# Substitutions in a minibinder against pdtaR

The target was the transcriptional regulatory protein pdtaR from Rhodoplanes serenus, possibly a single domain of it. The site was a helical surface bearing aromatic, methionine and acidic side chains, together with neighbouring loops.

Target sequence: MIRLAPDRLAYPARASARLLAPDHGGGAMGTGRPHRIQIVEDDYFIGMQIEDALAAAGYEIVGIAPDRREAIALAGRTTPDLVLMDIRLARGSDGVETAIELRRRYGLRCVFVTAHADAGTRARADPAQPLGWVTKPFTPATLVGIVKAALAADDGGEDVT

Starting binder, 63 residues: QRLSYEESFRLRENLSGRIAIVEAELREAQERVARSGGSAESAADRLTVEQAKQLLAKLRAQQ

Predicted starting complex, target first:
């Protein structure tokens, strides 16, 4: 018997649950299910810290990718709502370039989680239109707060000027 | 850091694997602190020690 564990958050929701159209009778609110977060981080300890903090806050973690190639593949498979992106990744991968590609290919936006974000790095990141920045080291409360704000801004449906 | 994405993902899928990763990180950070003798360069390692202890306690409580 193949081990299936849909209650372990390893599998996407069934397609039928995702086919509900907004009710035209007013009040179709996209609420009640956890937002789905992808993590891009090559340090296993830091990745687990992020995963632990966000899972405790009620978010679903779709996976952790260590470099650009895996980050793009995982996002395509799992369709997350938000990506947490380290800038310095395995094998010389650049998180800023990864974030730009995720936005171009999938319309995904990112919160950067990084040890250092000088003005040059922030300028390079502009095409990704990041939703926030978290400086390492971080507390769980700070991380969760920035993620919550980022998702609220993105769910508003209006461009921020 | 030598682990493949798939190897690290499988270790992290179960609680004992997660505990082992954090225990290894804690041990390595403690060794770096011991070698540094408390210099400013060891401040990041001392923070890692504290964060690893906190995460480890949380993971062990889930057993």
């Amino acid at each position: 018997m193949i081990r299936l564990a849909p209650d372990r958050l390893a599998y996407p929701a069934r397609a039928s649950a995702r086919l509900l159209a907004p009710d035209h009778g007013g009040g179709a609110m996209g609420t009640g299910r956890p937002h789905r977060i992808q993590i891009v981080e090559d340090d296993y300890f830091i990745g687990m810290q992020i995963e632990d903090a966000l899972a405790a806050a009620g978010y679903e973690i779709v996976g952790i990718a260590p470099d650009r190639r895996e980050a793009i593949a995982l996002a395509g498979r799992t369709t997350p709502d938000l990506v947490l992106m380290d800038i310095r990744l395995a094998r010389g991968s650049d998180g800023v370039e990864t974030a730009i590609e995720l936005r171009r290919r999938y319309g995904l936006r990112c919160v950067f989680v990084t040890a250092h974000a000088d003005a040059g790095t922030r300028a390079r990141a502009d095409p990704a239109q990041p939703l926030g920045w978290v400086t390492k080291p971080f507390t769980p409360a700070t991380l969760v707060g920035i993620v919550k704000a980022a998702l609220a801004a993105d769910d508003g449906g209006e461009d921020v000027t | 850091q030598r682990l493949s994405y798939e190897e690290s993902f499988r270790l992290r899928e179960n609680l004992s694997g997660r505990i082992a990763i954090v225990e290894a990180e804690l041990r390595e950070a403690q060794e770096r602190v011991a070698r540094s003798g408390g210099s400013a360069e060891s401040a990041a390692d001392r923070l890692t020690v504290e964060q690893a202890k906190q995460l480890l306690a949380k993971l062990r409580a889930q057993q």

Every structure and outcome here reflects a computational prediction of the interface, not a laboratory measurement.

In the starting model, binder helices 2 and 3 gathered around target Phe45 and Met48, with salt bridges to target Glu51 and Asp52. Helix 1 reached target Tyr44 and Pro66. Each variant was built on and compared with the parent sequence, meaning the best design up to that point.

## Variant 1: Ala52Lys and Leu55Met

Both substitutions lay in binder helix 3, where Ala52 rested on target Phe45 and Leu55 contacted target Phe45, Met48 and Asp52. The variant was predicted to bind far more weakly than the parent sequence.

No reliable complex emerged. A long, charged lysine may have crowded the aromatic ring, or methionine may have fitted less well than leucine, but the two effects were not separated.

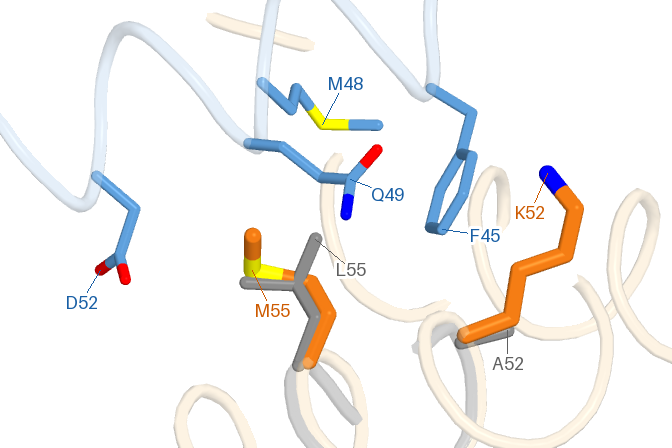
Ala52Lys and Leu55Met are overlaid on the parent pose near target Phe45, Met48 and Asp52, with old side chains gray, new ones orange and target residues blue. Throughout, dashed lines are the polar contacts of just the one model drawn; the discussion ignores those that don't recur across predictions.

## Variant 2: Gln1Asn and Ala52Phe

Gln1, at the binder's N terminus, had no stable target contact, whereas Ala52 touched target Phe45. Judged against the parent sequence, the pair conferred greatly diminished predicted binding.

The binder could not be placed with confidence. Both variants that enlarged position 52 had now fared badly, suggesting little room beside the target's ring, although each carried a second substitution.

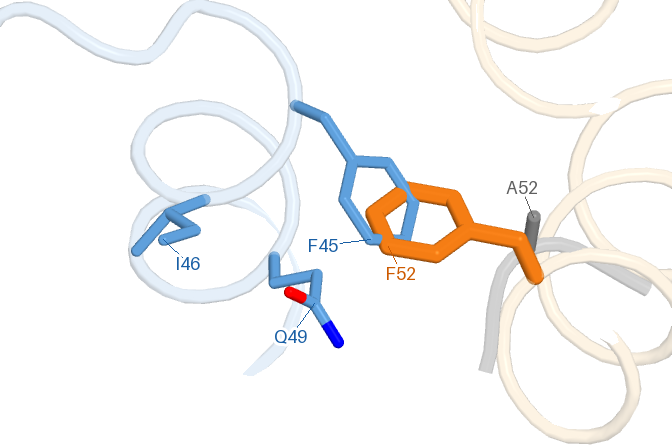
Ala52Phe is overlaid on the parent pose beside target Phe45, Ile46 and Gln49.

## Variant 3: Arg18Phe

Arg18 in binder helix 2 lay against target Met48 and formed a salt bridge with target Glu51. In summary, Arg18Phe was a large predicted setback.

The model gave no dependable binding mode. Arginine offers a flexible hydrocarbon stem and a polar tip, and a rigid, nonpolar ring probably suited this mixed surface poorly.

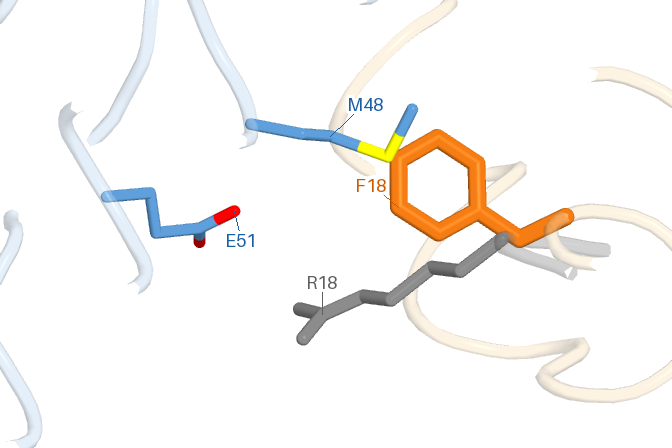
Arg18Phe is shown on the parent pose with target Met48 and Glu51.

## Variant 4: Glu25Asp

Glu25 in binder helix 2 leaned on target Phe45. With Glu25Asp, interaction with the target was predicted to be disfavoured.

The binder's placement became uncertain. Aspartate keeps the charge but is one methylene shorter, so it may have offered the ring less nonpolar surface. It also tends to stabilize helices less well.

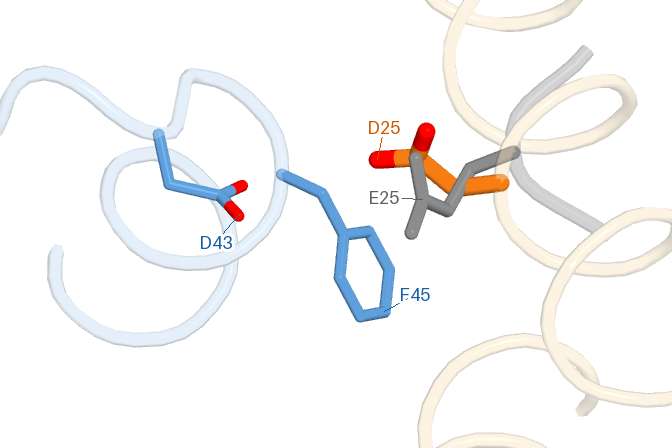
Glu25Asp is shown near target Asp43 and Phe45.

## Variant 5: Tyr5Trp and Ser8Val

In binder helix 1, Tyr5 touched target Pro66 and Ser8 touched target Tyr44. According to the prediction, the pair probably made little difference to binding, and it was not kept.

Trp5 met target Arg8 instead, while Val8 stayed on target Tyr44. This edge of the interface seemed able to trade one contact for another.

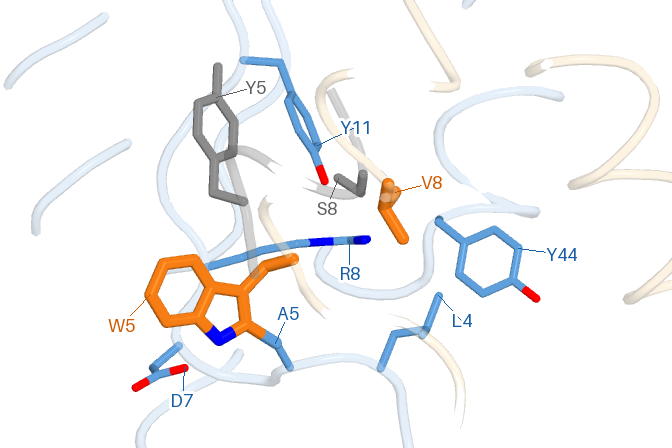
Tyr5Trp and Ser8Val are shown near target Arg8, Tyr11 and Tyr44, with the old binder overlaid on the new pose.

## Variant 6: Tyr5Trp and Arg18Gln

This variant replaced binder Tyr5, which contacted target Pro66, and binder Arg18, the partner of target Met48 and Glu51. Together the substitutions left predicted binding about as it was, so the parent sequence stood.

Trp5 lay against target Tyr44 and Pro66, and Gln18 against target Arg14 and Met48. Binder Phe9 and Ile21 gained contacts with target Arg8 and Tyr44 respectively, while binder Arg12 left target Met48. The salt bridge from position 18 therefore appeared dispensable here, perhaps because glutamine remained flexible and polar, or because the new contacts compensated.

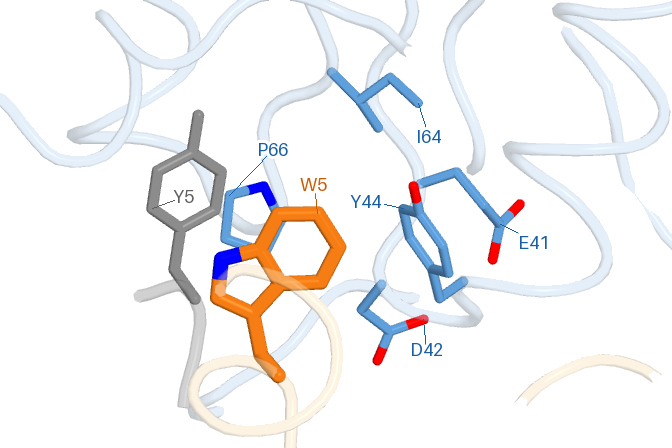
Tyr5Trp is shown near target Tyr44, Ile64 and Pro66, with the old binder overlaid on the new pose.

## Variant 7: Glu13Asp

Glu13 sat in the loop after binder helix 1, without a persistent target contact. The Glu13Asp variant was predicted to bind more tightly and became the parent sequence.

Asp13 had no persistent contact either, but the binder shifted. Its Tyr5 gained target Ala90, and its Phe9 gained target Asp42 and Tyr44. Binder Ser8 lost target Tyr44, and binder Arg12 lost target Met48. The benefit was presumably indirect, perhaps because aspartate, common in turns, favoured a loop shape that repositioned helix 1.

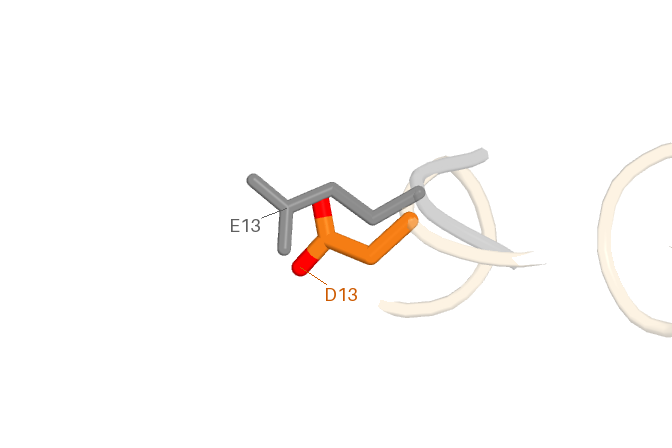
Glu13Asp is shown with the old binder overlaid on the new pose and no target residue close enough to draw.

## Variant 8: Phe9Ala

Phe9 in binder helix 1 now contacted target Asp42, Tyr44, Ile64, Ala65 and Pro66. Judged against the parent sequence, Phe9Ala conferred essentially no change in predicted binding and was not retained.

Ala9 touched target Tyr44 and hydrogen-bonded to it through the backbone. The binder moved, bringing its Tyr5 and Ser8 onto that same tyrosine, while its Tyr5 left target Ala90. This rearrangement may have offset the loss of the ring.

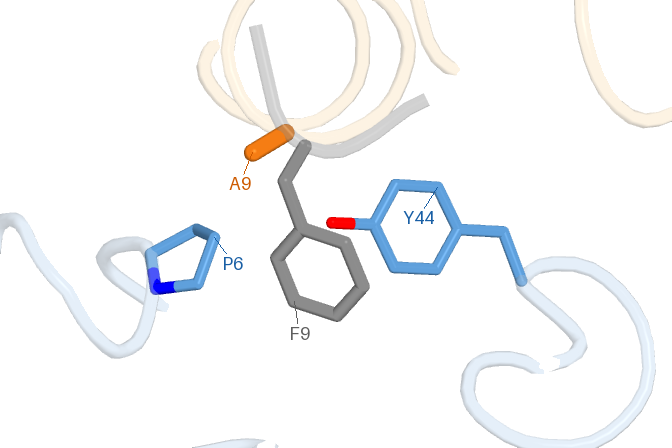
Phe9Ala is shown near target Pro6 and Tyr44, with the old binder overlaid on the new pose.

## Variant 9: Arg18Phe

In the parent sequence carrying Asp13, binder Arg18 contacted target Tyr44 and Met48, hydrogen-bonded to that tyrosine and paired with target Glu51. In this background, Arg18Phe amounted to a large predicted setback.

Again no trustworthy complex formed. Phenylalanine could supply neither polar interaction, and it probably lacked the flexibility that arginine and glutamine shared.

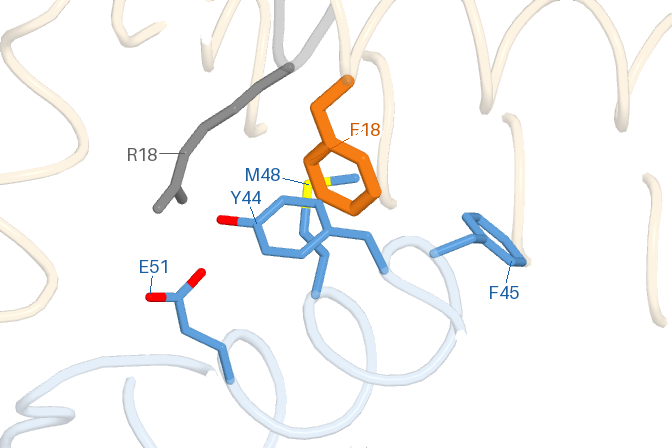
Arg18Phe is overlaid on the parent pose among target Tyr44, Phe45, Met48 and Glu51.

## Variant 10: Arg12Leu and Arg18Tyr

Arg12 in binder helix 1 touched target Tyr44, hydrogen-bonded to the backbone of target Ile64 and formed a salt bridge with target Glu70. Binder Arg18 engaged target Tyr44, Met48 and Glu51. With both replaced, interaction was predicted to be strongly disfavoured.

The model settled on no clear arrangement. Removing two positive charges beside acidic residues was a plausible cause, as was another ring at position 18. The contribution of Arg12Leu alone remained unknown.

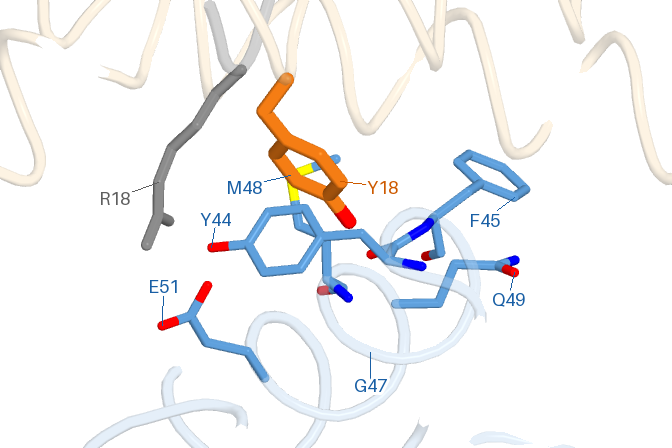
Arg18Tyr is overlaid on the parent pose near target Tyr44, Met48 and Glu51.

## Variant 11: Glu25Leu

Binder Glu25 still rested against target Phe45. By the prediction, Glu25Leu probably impaired binding severely.

No reliable pose remained, although leucine would ordinarily suit an aromatic neighbour. Taken with Glu25Asp, this suggested that the position needed both glutamate's reach and its polar end.

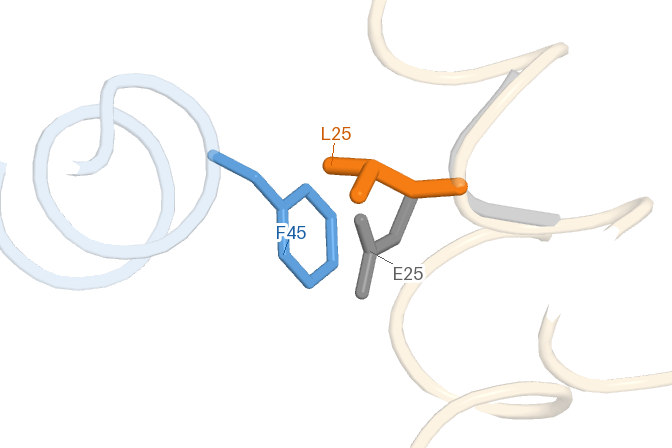
Glu25Leu is overlaid on the parent pose beside target Phe45.

## Variant 12: Phe9Tyr and Asn14Thr

Binder Phe9 lay against target Asp42, Tyr44 and Ile64 through Pro66, while Asn14 in the binder loop had no stable partner. The pair strengthened predicted binding, and both substitutions were carried forward.

Tyr9 contacted target Pro66 and Glu70 and hydrogen-bonded to the latter, and Thr14 reached target Asp7. The hydrogen bond to target Tyr44 passed from binder Arg18 to binder Arg12. A tyrosine hydroxyl is a good donor for a carboxylate, but the gain could have come from either substitution or both.

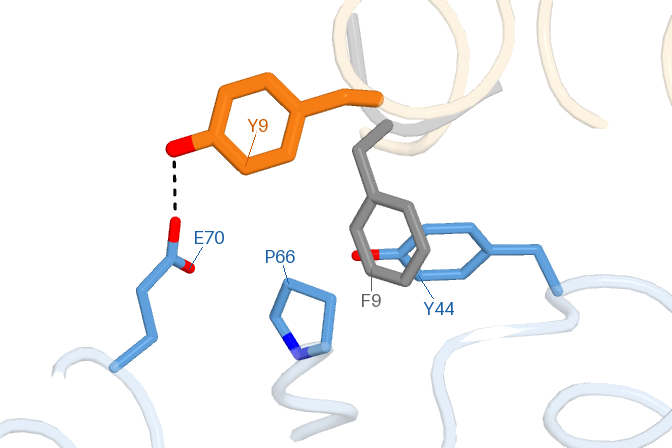
Phe9Tyr is shown near target Tyr44, Pro66 and Glu70, with the old binder overlaid on the new pose.

## Variant 13: Asp13Val and Thr48Gln

Asp13 in the binder loop grazed target Leu9, and Thr48 in binder helix 3 sat on target Phe45. The variant was predicted to bind far more weakly than the parent sequence.

Val13 held no lasting contact, and Gln48 only brushed target Phe45. The binder shifted, its Tyr5 exchanged target Pro66, Ala90 and Arg91 for target Glu70, and its Arg2 approached the like-charged target Arg91. An altered loop, poorer packing at position 48 or both may have been responsible.

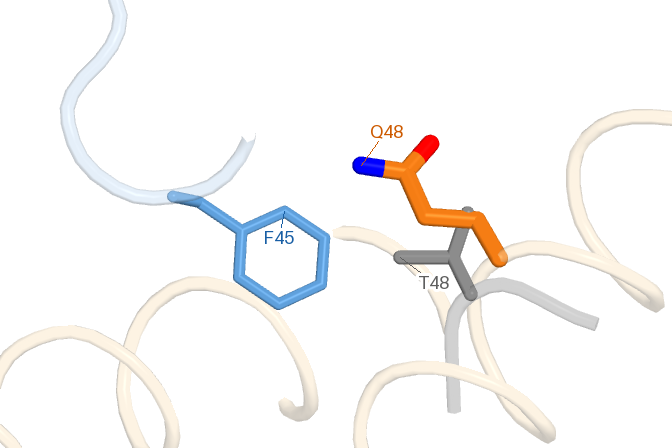
Thr48Gln is shown beside target Phe45.

## Variant 14: Leu55Phe

Leu55 in binder helix 3 nestled among target Phe45, Met48 and Asp52. Against the parent sequence, Leu55Phe conferred greatly diminished predicted binding.

Phe55 kept those neighbours, but the pose changed. Helix 3 gained contacts with target Pro137 and Phe138, while binder Tyr5 lost target Ala90 and binder Tyr9 lost target Pro66 and its hydrogen bond to target Glu70. The larger ring seemed to fit only at the expense of helix 1.

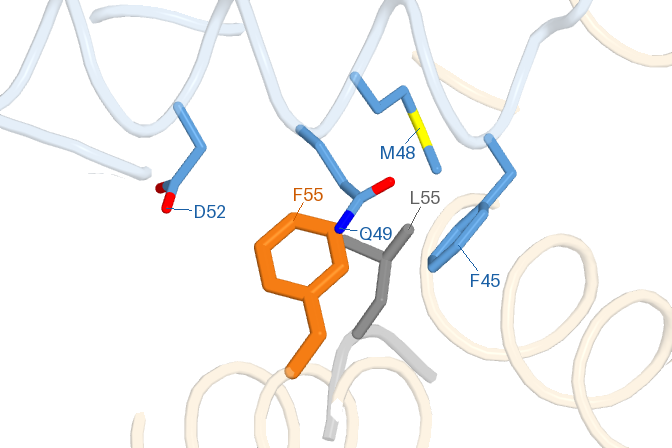
Leu55Phe is shown among target Phe45, Met48, Gln49 and Asp52.

## Variant 15: Arg32Lys

Arg32 in binder helix 2 made no consistent contact with the target. Arg32Lys was a predicted improvement and entered the parent sequence.

Lys32 kept the positive charge and likewise stayed off the target. The contacts did not explain the gain.

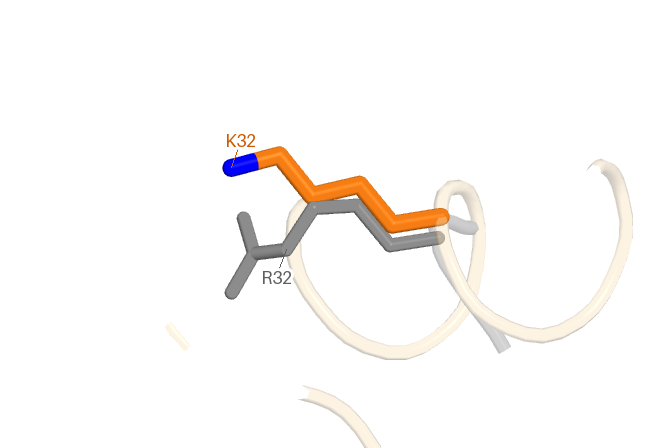
Arg32Lys is shown with no target residue near enough to draw.

## Variant 16: Gln51Asn

Gln51 in binder helix 3 hydrogen-bonded to target Gln49. With Gln51Asn, the modelled interaction was disfavoured.

Asn51 still touched target Gln49 but bonded to the backbone of target Phe138 instead. Binder Ala44 and Leu47 moved onto target Pro137, and binder Tyr9 and Arg12 lost their hydrogen bonds to target Glu70 and Tyr44 respectively. The shorter amide may have drawn the binder into a less favourable pose.

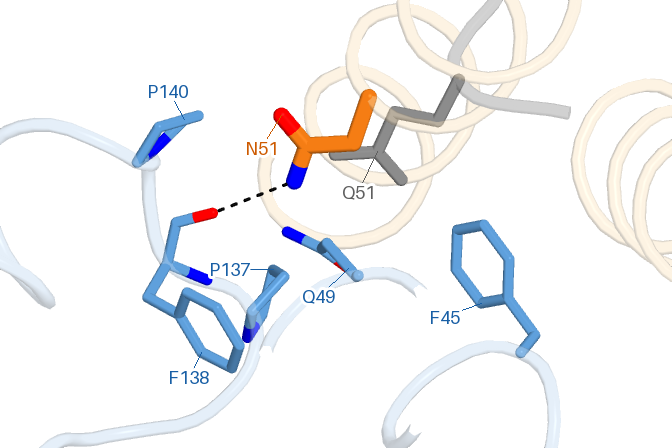
Gln51Asn is shown near target Gln49, Pro137 and Phe138.

## Variant 17: Arg10Pro

Arg10 in binder helix 1 had no regular partner on the target. In the model, Arg10Pro probably made no appreciable difference to binding, and it was not adopted.

Pro10 also stayed clear of the target. Binder Arg2 gained a salt bridge with target Asp43 and binder Tyr5 reached target Asp42, while binder Ile21 lost target Tyr44. Proline usually disturbs helices, but gains and losses may have balanced here.

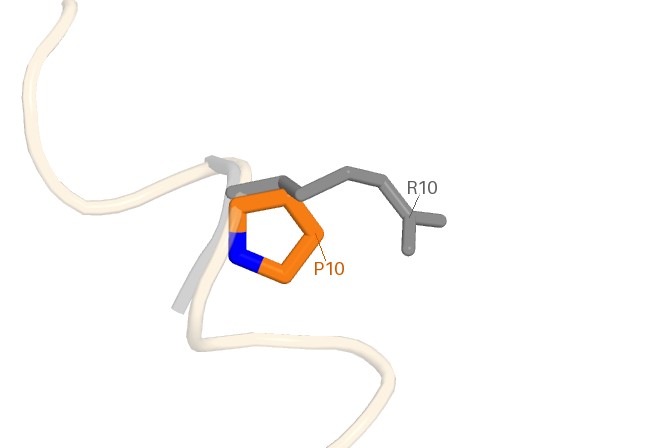
Arg10Pro is shown with no target residue within drawing range.

## The best design and what the target favoured

The best design carried Phe9Tyr, Glu13Asp, Asn14Thr and Arg32Lys. It was predicted to bind far better than the starting binder, with a confidently modelled interface.

Final sequence: QRLSYEESYRLRDTLSGRIAIVEAELREAQEKVARSGGSAESAADRLTVEQAKQLLAKLRAQQ

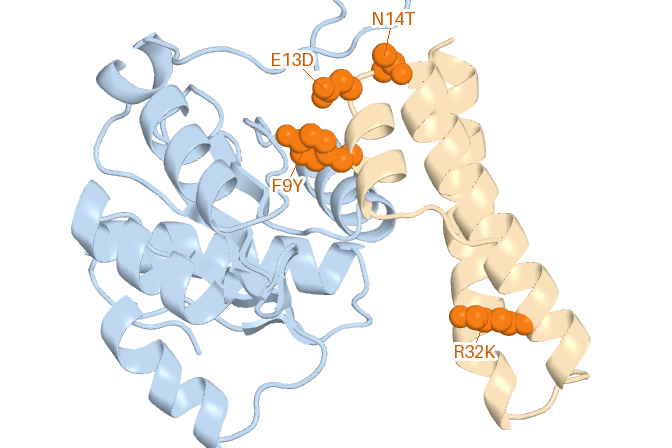
The whole final complex is shown with the target pale blue, the binder pale orange and the side chains of Phe9Tyr, Glu13Asp, Asn14Thr and Arg32Lys as orange spheres.

The predictions favoured a close-fitting cover over target Phe45 and Met48, formed by binder Ile21, Val22, Glu25, Thr48, Ala52 and Leu55. Position 25 did best as glutamate, position 55 as leucine, and position 52 apparently needed to stay small. Long polar side chains bordered this patch, with binder Arg18, Gln51 and Lys58 meeting target Glu51, Gln49 and Asp52 respectively.

Helix 1 was more tolerant, and in the best design its Tyr9 and Arg12 offered target Glu70 a hydrogen bond and a salt bridge. The following loop carried short polar residues: binder Asp13 made a backbone hydrogen bond with target Leu9, and binder Thr14 touched target Asp7. Binder Leu15 and Ser16, never varied, hydrogen-bonded to that same aspartate.

The predictions argued against aromatic rings at binder positions 18 and 55, shorter side chains at 25 and 51, and probably extra bulk at 48 and 52. They also disfavoured gaining contacts near target Pro137 at the cost of the hold that helix 1 had around target Pro66 and Glu70.